# Designing a minibinder against YceI from Ekhidna

The target is YceI, a polyisoprenoid-binding protein from Ekhidna; the chain shown may be a single domain of it.

Target sequence: MIKNLLFLATLSLACGSQSTIESKPVFASNKKSSVLTQQTGAKEIPIDLDKSVIAWKGTKITGKHEGTVNFREGQLTFSEGKLIGGELIVDMESIDISDIPEHETTARRNLLNHFIEEFTINQFSKSSFTFTEVNHSRADRIEIAGQLSIRGVSNPIRIFANKTSDGYTSEFSFNRFDWGIGENGSWFEKRLVDEMIQLKVKLVPKSNPALTNQ

The site spans a strand-and-loop segment from Lys60 to His65, a loop and helix from Asp99 to Glu117, and a partly helical stretch from Asn184 to Val193. The binder is a 63-residue miniprotein with two helices joined by a loop.

Starting binder: DFDRELRRMTDDFDFYMEEFYRENRGAPGSAERERKFRLLVDLYVAFARELDREYRRRQRAAA

In silico complex, binder last:
């Protein structure tokens, strides 16, 4: 009998991206974005829910699983063509698996059920990321700090995004135990399954902001 | 319940060995497969030692 039960917690992205999660004291980095959203001339642009997507990947010594999860809603805030803020809501019930063939319906169902359990999706059907700071000091990428909330646990993270022709991409990892994901796993599971979940995010605003690049 | 925990760990061992063979059968880059195998073996040794330590703790607590 093949068990697929523990592996939802081991999402990761296989990527050579420079996206790195840096820990900072919550007090020092936890600025509310209300100042950013109250700036004169700031524009909020909804994201395109069909073109925006999150790819997830979990790894372990024995293998990997990967798939997608969709946004429920979100908007990006721009001032003078520059990204200054945003709020993103993820539909955790939309989680899908891409590495298990469709005809293996029992294996797919077992993995999804385990994922629902580990992420407590029945109780917390949404995850969120709220921007707290956006830094444009580098020409080749944008640094974004924000609060990532998963299963009702919120922690600050810093990520990097690259501008594309129609939006932004970001590839980063986070430690699942900081959100309590997989805390109830066995001694063995906790050590076999990679603690880092990798994400690859594509984010497309519904309308192209007017851009004034420096 | 130690017996339940032991069964859970045994079931996990079987599951992950089966997954390893499935995910790594005929994989290119034999060095990467060998590295994964060594990590898995080392983890099983550490696992066996942890079970022994837990069993001894339970025997002392029951004394």
């Amino acid at each position: 009998m093949i068990k697929n039960l523990l592996f939802l917690a081991t999402l990761s992205l296989a990527c050579g991206s420079q996206s790195t999660i840096e820990s900072k004291p919550v007090f020092a980095s936890n600025k509310k974005s209300s100042v950013l959203t109250q700036q004169t001339g700031a524009k909020e642009i909804p994201i395109d829910l069909d073109k925006s997507v999150i790819a997830w990947k979990g790894t372990k010594i024995t293998g990997k699983h990967e798939g997608t999860v969709n946004f429920r809603e979100g908007q990006l805030t721009f001032s003078e063509g520059k990204l200054i803020g945003g709020e993103l809501i993820v539909d955790m019930e939309s989680i899908d698996i891409s590495d298990i063939p469709e005809h293996e319906t029992t294996a797919r169902r077992n993995l999804l059920n385990h994922f629902i359990e580990e992420f407590t999706i029945n109780q917390f059907s949404k995850s969120s990321f709220t921007f707290t700071e956006v830094n444009h000091s580098r020409a080749d990428r944008i640094e974004i700090a924000g609060q990532l909330s998963i299963r009702g646990v919120s922690n600050p993270i810093r990520i990097f995004a690259n501008k594309t022709s129609d939006g932004y991409t970001s590839e980063f990892s986070f430690n699942r135990f900081d959100w309590g994901i997989g805390e109830n796993g066995s001694w063995f599971e906790k050590r076999l399954v990679d603690e880092m979940i990798q994400l690859k995010v594509k984010l497309v605003p519904k309308s192209n902001p007017a851009l004034t690049n420096q | 319940d130690f017996d339940r925990e032991l069964r859970r760990m045994t079931d996990d061992f079987d599951f992950y060995m089966e997954e390893f063979y499935r995910e790594n059968r005929g994989a290119p880059g034999s060095a990467e497969r060998e590295r994964k195998f060594r990590l898995l073996v080392d983890l099983y040794v550490a696992f066996a030692r942890e079970l022994d330590r837990e069993y001894r703790r339970r025997q002392r607590a029951a004394a």

All structures and binding effects described here are model predictions, not experimental findings. Each round applies one or more swaps to the current lead, initially the starting binder.

## 1. Glu19→Asp

With Glu19→Asp in its first helix, the binder is predicted to bind more strongly than the starting design, and it becomes the current lead. The start cannot be placed reliably on the target, so there are no earlier contacts to compare. Asp19 forms a salt bridge with the target's Lys60 and both hydrogen-bonds to and rests against its His65. The shorter side chain may hold the same negative charge in place with less flexibility.

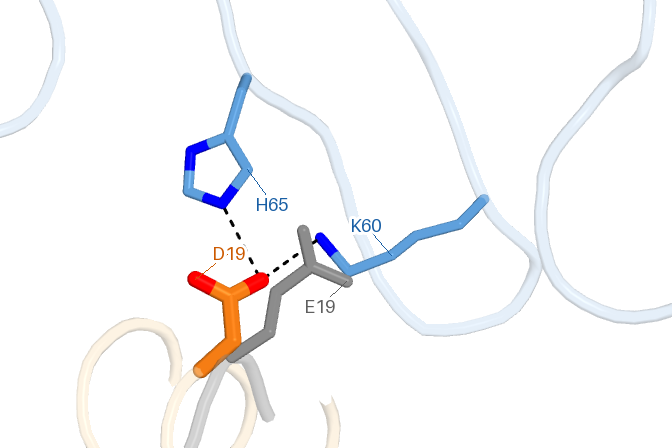
Glu19→Asp beside the target's Lys60 and His65, with the old binder overlaid on the new pose, the old side chain gray, the new one orange and target residues blue. The close-ups each come from a single predicted structure, whose polar contacts are dashed; the description keeps to bonds found in a majority of the models.

## 2. Phe47→Ser

In silico, Phe47→Ser in the second helix improves affinity greatly, and the swap is kept. Phe47 lies against the target's Trp187 and Phe188; serine still touches Phe188 and adds a hydrogen bond to Arg191. The binder's Glu50 gains a salt bridge to that arginine, while its Met9 and Tyr16 reach the target's Ser186 and Phe188, respectively. Removing the bulky ring plausibly lets both helices settle around this patch.

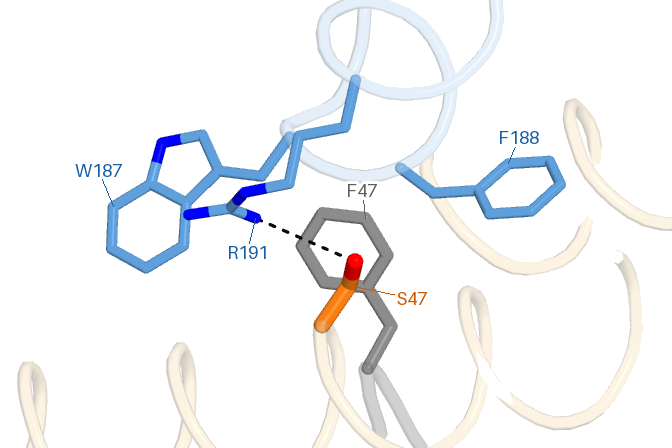
Phe47→Ser with the target's Trp187, Phe188 and Arg191.

## 3. Glu50→His

In the Glu50→His variant, modelled binding is about as strong as in the current lead, which stays. Histidine, in the second helix, keeps the packing on the target's Trp187 and hydrogen-bonds to it, but gives up the salt bridge to Arg191. The binder's Ser47 also trades its bond to Arg191 for contact with Trp187. The new interactions may compensate, so neither link to the arginine appears indispensable.

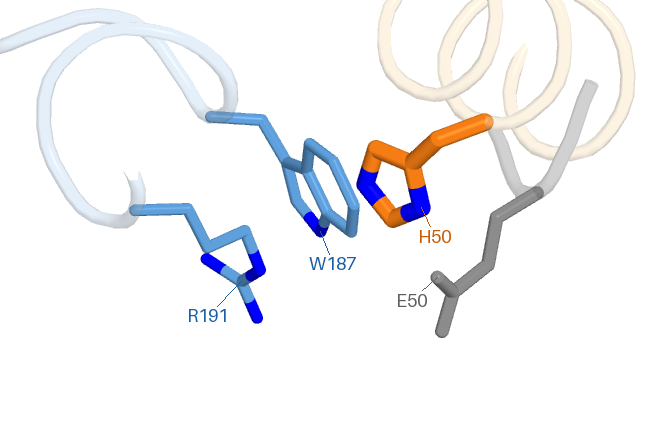
Glu50→His with the target's Trp187 and Arg191.

## 4. Arg22→His, Pro28→Val, Ser47→Phe

Given Arg22→His, Pro28→Val and Ser47→Phe, the variant is expected to fall far short of the current lead and is dropped. In the first helix, His22 replaces a salt bridge to the target's Glu104 with a hydrogen bond. Loop position 28 makes no lasting contact either way. Phe47 returns to the target's Trp187 and Phe188, and both binder links to Arg191 disappear. Round 2 makes the restored ring the likeliest cause, although the other swaps may contribute.

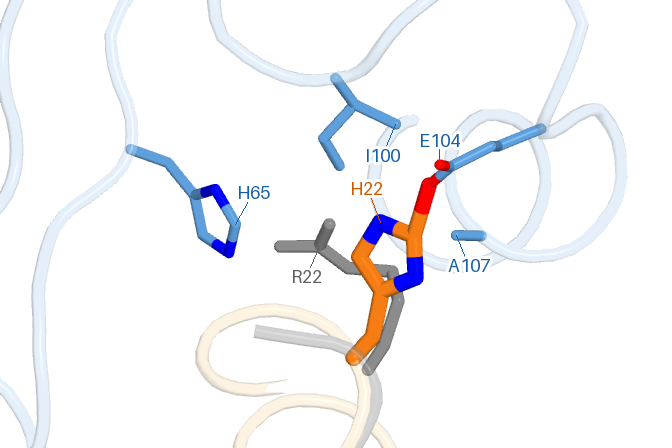
Arg22→His with the target's His65, Ile100, Glu104 and Ala107.

## 5. Tyr16→His, Leu40→Ser, Tyr55→Arg

Carrying Tyr16→His, Leu40→Ser and Tyr55→Arg, the binder is predicted to bind more weakly, so the current lead stands. In the first helix, His16 hydrogen-bonds to the target's Lys60 and Glu189 but loses tyrosine's packing on Phe188 and Val193. In the second, Ser40 only grazes the target's Thr62, Phe188 and Leu192, which leucine covers, while position 55 has no stable contact. The pose shifts. Lost hydrophobic packing is a plausible cause, but no swap is isolated.

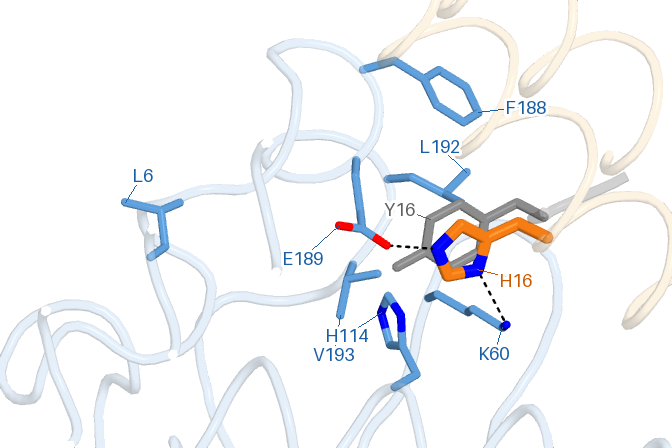
Tyr16→His with target residues including Lys60, Phe188, Glu189, Leu192 and Val193.

## 6. Leu51→Tyr

Computed affinity declines with Leu51→Tyr, and the swap is not kept. Both side chains reach from the second helix to the target's Trp187. With tyrosine, the binder's Glu5 gains a hydrogen bond to that tryptophan's backbone, but Ser47 loses its bond to the target's Arg191 and Arg22 leaves the target's Ile100. The larger ring may disturb how the helices sit.

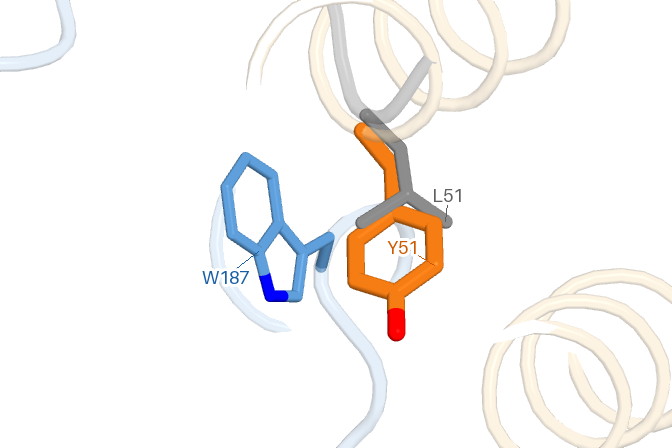
Leu51→Tyr with the target's Trp187.

## 7. Phe15→Met, Tyr16→Phe, Leu39→Lys

With Phe15→Met, Tyr16→Phe and Leu39→Lys, predicted binding is much weaker than in the current lead, and all are discarded. Met15 in the first helix still touches the target's His114, and Lys39 in the second still touches its Ile61, though now putting a charge beside a hydrophobic residue. Phe16 keeps tyrosine's packing but lacks the hydroxyl that bonds to the target's Glu189. Either change in polarity could be costly, as could losing the ring at 15.

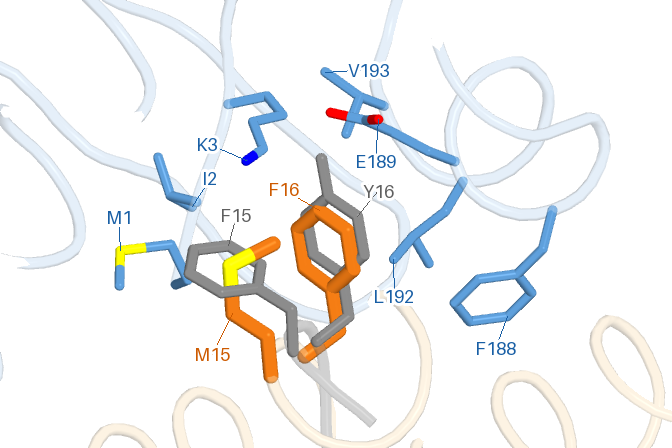
Tyr16→Phe and Phe15→Met with target residues including Phe188, Glu189, Leu192 and Val193.

## 8. Leu51→Lys

Given Leu51→Lys, the variant is expected to bind less well than the current lead and is set aside. Lysine does not hold leucine's contact with the target's Trp187. The binder's Glu54 also leaves that ring, and Ser47 and Glu50 lose their links to the target's Arg191. Together with round 6, this suggests that position 51 suits a medium-sized aliphatic side chain.

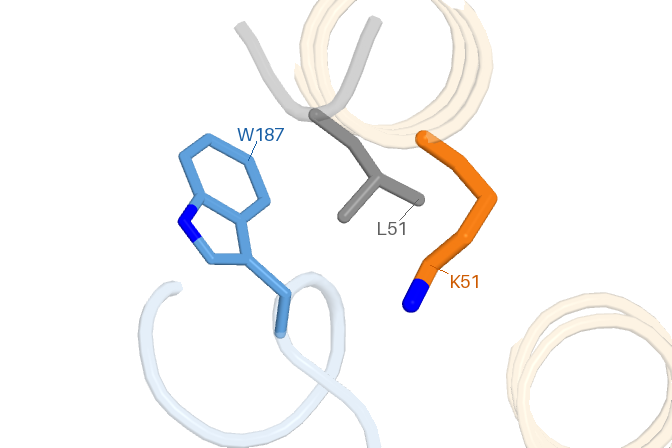
Leu51→Lys with the target's Trp187.

## 9. Arg22→Pro, Arg25→Asn, Glu50→Asp

Combining Arg22→Pro, Arg25→Asn and Glu50→Asp gives a binder predicted to bind about as strongly as the current lead, which is retained. Pro22 and the loop's Asn25 give up the arginines' salt bridges to the target's Glu104, while Asp50 preserves the contacts with its Trp187 and Arg191. The pose shifts, bringing the binder's Tyr21 onto the target's Ile100. The Glu104 pairings seem dispensable, at least in this arrangement.

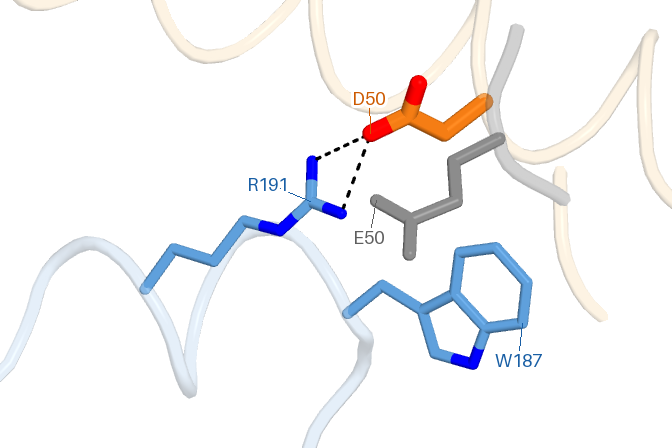
Glu50→Asp with the target's Trp187 and Arg191.

## 10. Arg8→Leu, Tyr16→Phe, Glu23→Asp

In silico, affinity falls sharply with Arg8→Leu, Tyr16→Phe and Glu23→Asp, so the current lead is unchanged. All three lie in the first helix. Leu8 keeps the contact with the target's Ser186. The shorter Asp23 loses glutamate's salt bridge to the target's Lys60 and hydrogen bond to its Lys64 backbone. Phe16 again cannot bond to the target's Glu189, a loss shared with round 7 that is suggestive but not isolated.

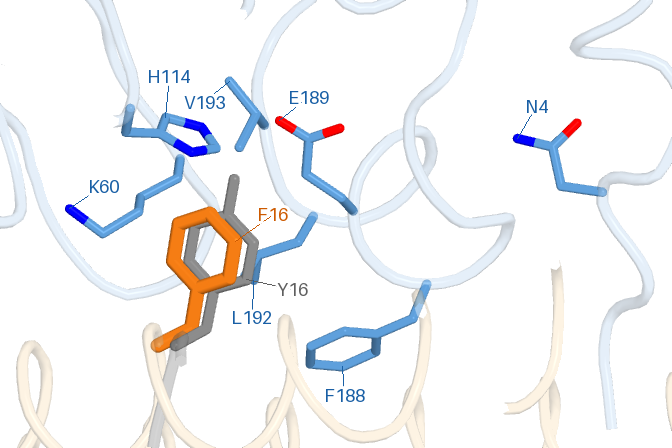
Tyr16→Phe with target residues including Lys60, Phe188, Glu189, Leu192 and Val193.

## 11. Met9→Phe, Lys36→Asn, Glu50→Ile

In the variant with Met9→Phe, Lys36→Asn and Glu50→Ile, modelled binding is far weaker, and it goes no further. Phe9 in the first helix keeps the target's Phe188 but loses Ser186; Asn36 in the second still meets its Thr62. Ile50 touches the target's Trp187 but cannot pair with Arg191. The binder's Asp12 and Tyr44 both come off Phe188. Since round 3 tolerates losing the salt bridge, disrupted packing around Phe188 may matter more.

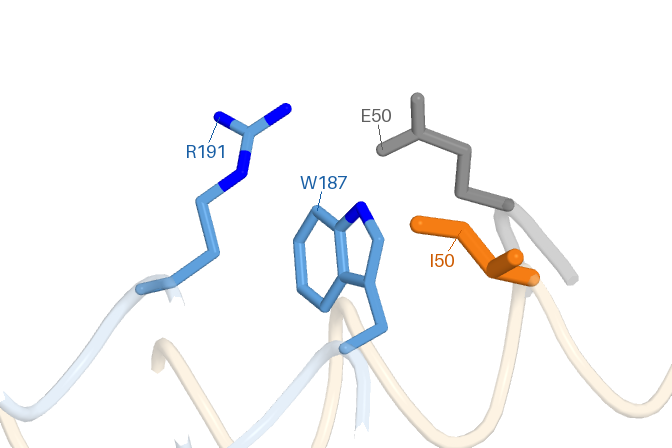
Glu50→Ile with the target's Trp187 and Arg191.

## 12. Glu23→Tyr

Given Glu23→Tyr, the variant is expected to trail the current lead and is rejected. Tyrosine exchanges the polar links to the target's Lys60 and Lys64 backbone for packing on His65 and Ile100, while the binder's Arg22 loses its own contact with Ile100. The ring apparently does not repay what it displaces.

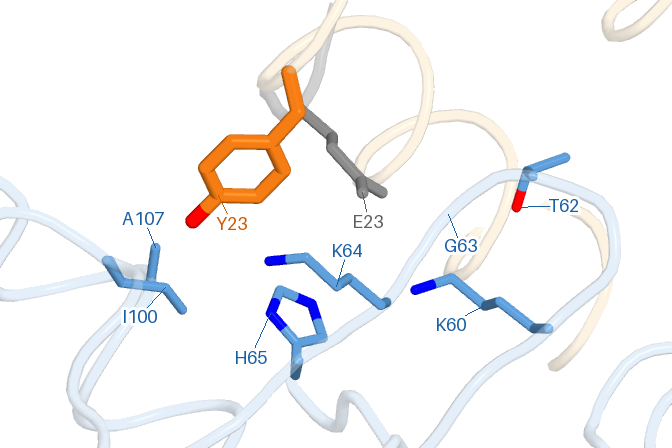
Glu23→Tyr with target residues including Lys60, Lys64, His65 and Ile100.

## 13. Met9→Gly, Asp19→Glu, Glu50→Arg

With Met9→Gly, Asp19→Glu and Glu50→Arg, the binder is predicted to bind far more weakly, and none is carried forward. Gly9 loses methionine's packing on the target's Ser186 and Phe188 and may loosen the helix. Arg50 puts a positive charge near the target's Arg191, replacing attraction with likely repulsion, and the pose shifts. Glu19 makes the same contacts as aspartate, so contacts alone do not explain the preference seen in round 1.

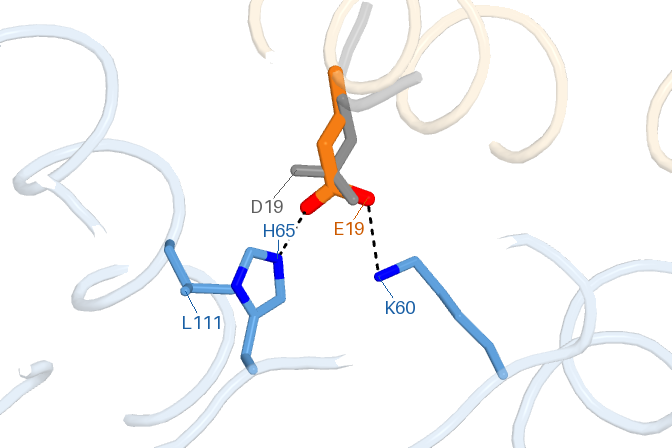
Asp19→Glu with the target's Lys60, His65 and Leu111.

## 14. Glu23→Val

Computed affinity drops below the current lead's with Glu23→Val, so glutamate stays. Valine scarcely reaches the target's Lys64 and His65 and forms neither of glutamate's polar links; the binder's Arg22 again leaves the target's Ile100. Considering aspartate and tyrosine too, this position seems to prefer a long, flexible, polar side chain.

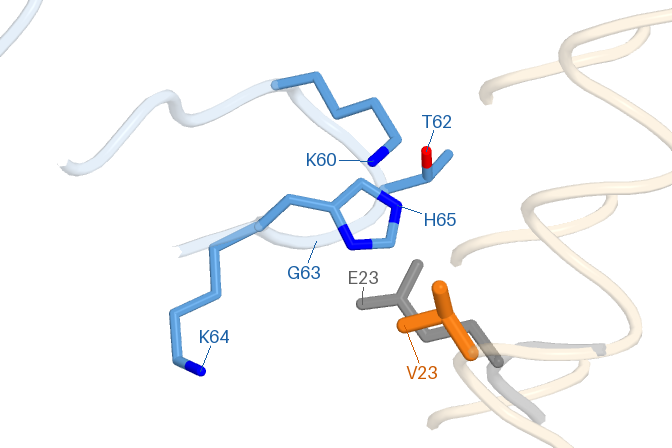
Glu23→Val with target residues including Lys60, Lys64 and His65.

## 15. Thr10→Arg, Asp11→Arg, Tyr16→His

With Thr10→Arg, Asp11→Arg and Tyr16→His in the first helix, predicted binding is stronger, and this variant becomes the current lead. Position 10 has no lasting target contact before or after. Arg11 forms a salt bridge with the target's Glu117, which aspartate does not engage. His16 gives up the target's Val193 but keeps Phe188 and Leu192 and hydrogen-bonds to both Lys60 and Glu189. The binder's Glu23 loses its bridge to Lys60, so that pairing is apparently not essential.

Histidine also appears in the weaker variant of round 5, where Leu40 is replaced. Its value may depend on its surroundings, and the gain cannot be assigned to one swap.

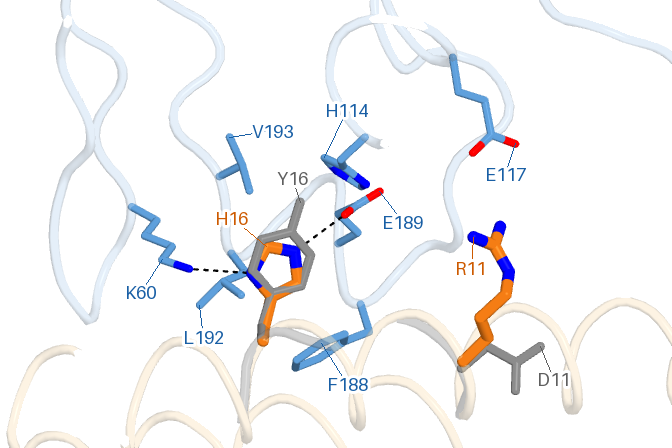
Tyr16→His and Asp11→Arg with target residues including Lys60, Glu117, Phe188 and Glu189, the old binder overlaid on the new pose.

## 16. Ser30→Thr

Given Ser30→Thr, the variant is expected to roughly equal the current lead, which remains in place. Neither residue at this loop position contacts the target consistently, so the added methyl group probably has little to influence.

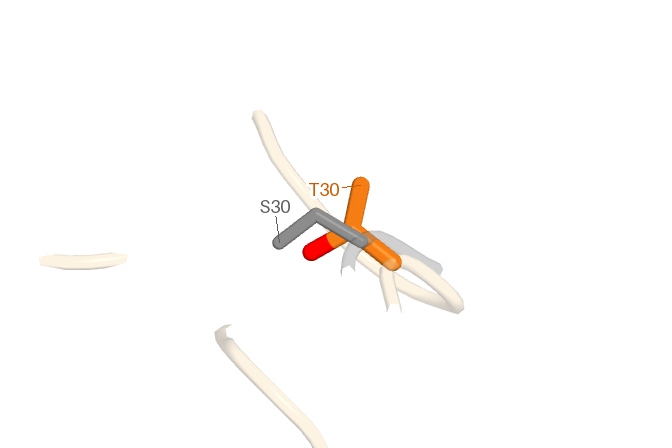
Ser30→Thr, with no target residue near enough to be drawn.

## What the predictions favor against YceI

The best design overall comes from round 15 and carries Thr10→Arg, Asp11→Arg, Tyr16→His, Glu19→Asp and Phe47→Ser. It has a confidently modelled interface and is predicted to bind far more strongly than the start.

Final binder: DFDRELRRMRRDFDFHMEDFYRENRGAPGSAERERKFRLLVDLYVASARELDREYRRRQRAAA

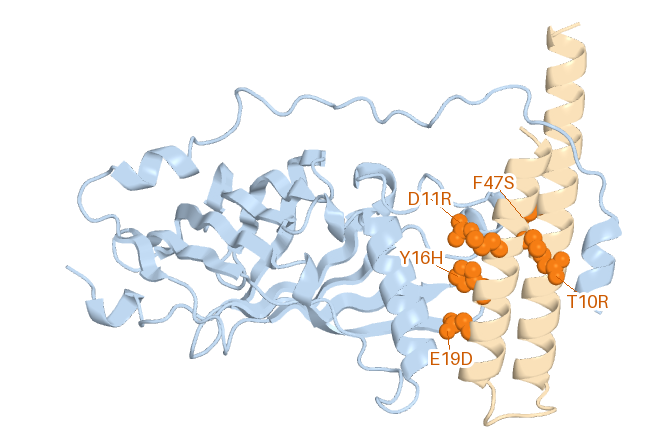
The final complex, with the target pale blue, the binder pale orange and side chains that differ from the start shown as orange spheres.

The modelled interface centers on the target's Trp187, Phe188 and Leu192. The binder's Met9, Phe13, His16, Leu40, Leu43 and Tyr44 surround Phe188, and Leu51 lies against Trp187. The predictions favor largely hydrophobic packing here, with leucine at 51 and a small serine at 47, which gives the largest gain from a single swap.

Around this patch they favor matched polar groups: aspartate at binder position 19 for the target's Lys60 and His65, and glutamate at 23, although it has no steady contact in the final design. Less certainly, they favor arginine at 11 for the target's Glu117 and a ring at 16 that can hydrogen-bond to its Glu189. Binder position 50 accepts glutamate or histidine, and aspartate in the combination tried.

Single swaps argue against phenylalanine at binder position 47, tyrosine or lysine at 51, and tyrosine or valine at 23. Combined swaps add weaker warnings: avoid phenylalanine at 16, stripping the packing from 9 or 40, and placing arginine at 50 opposite the target's Arg191.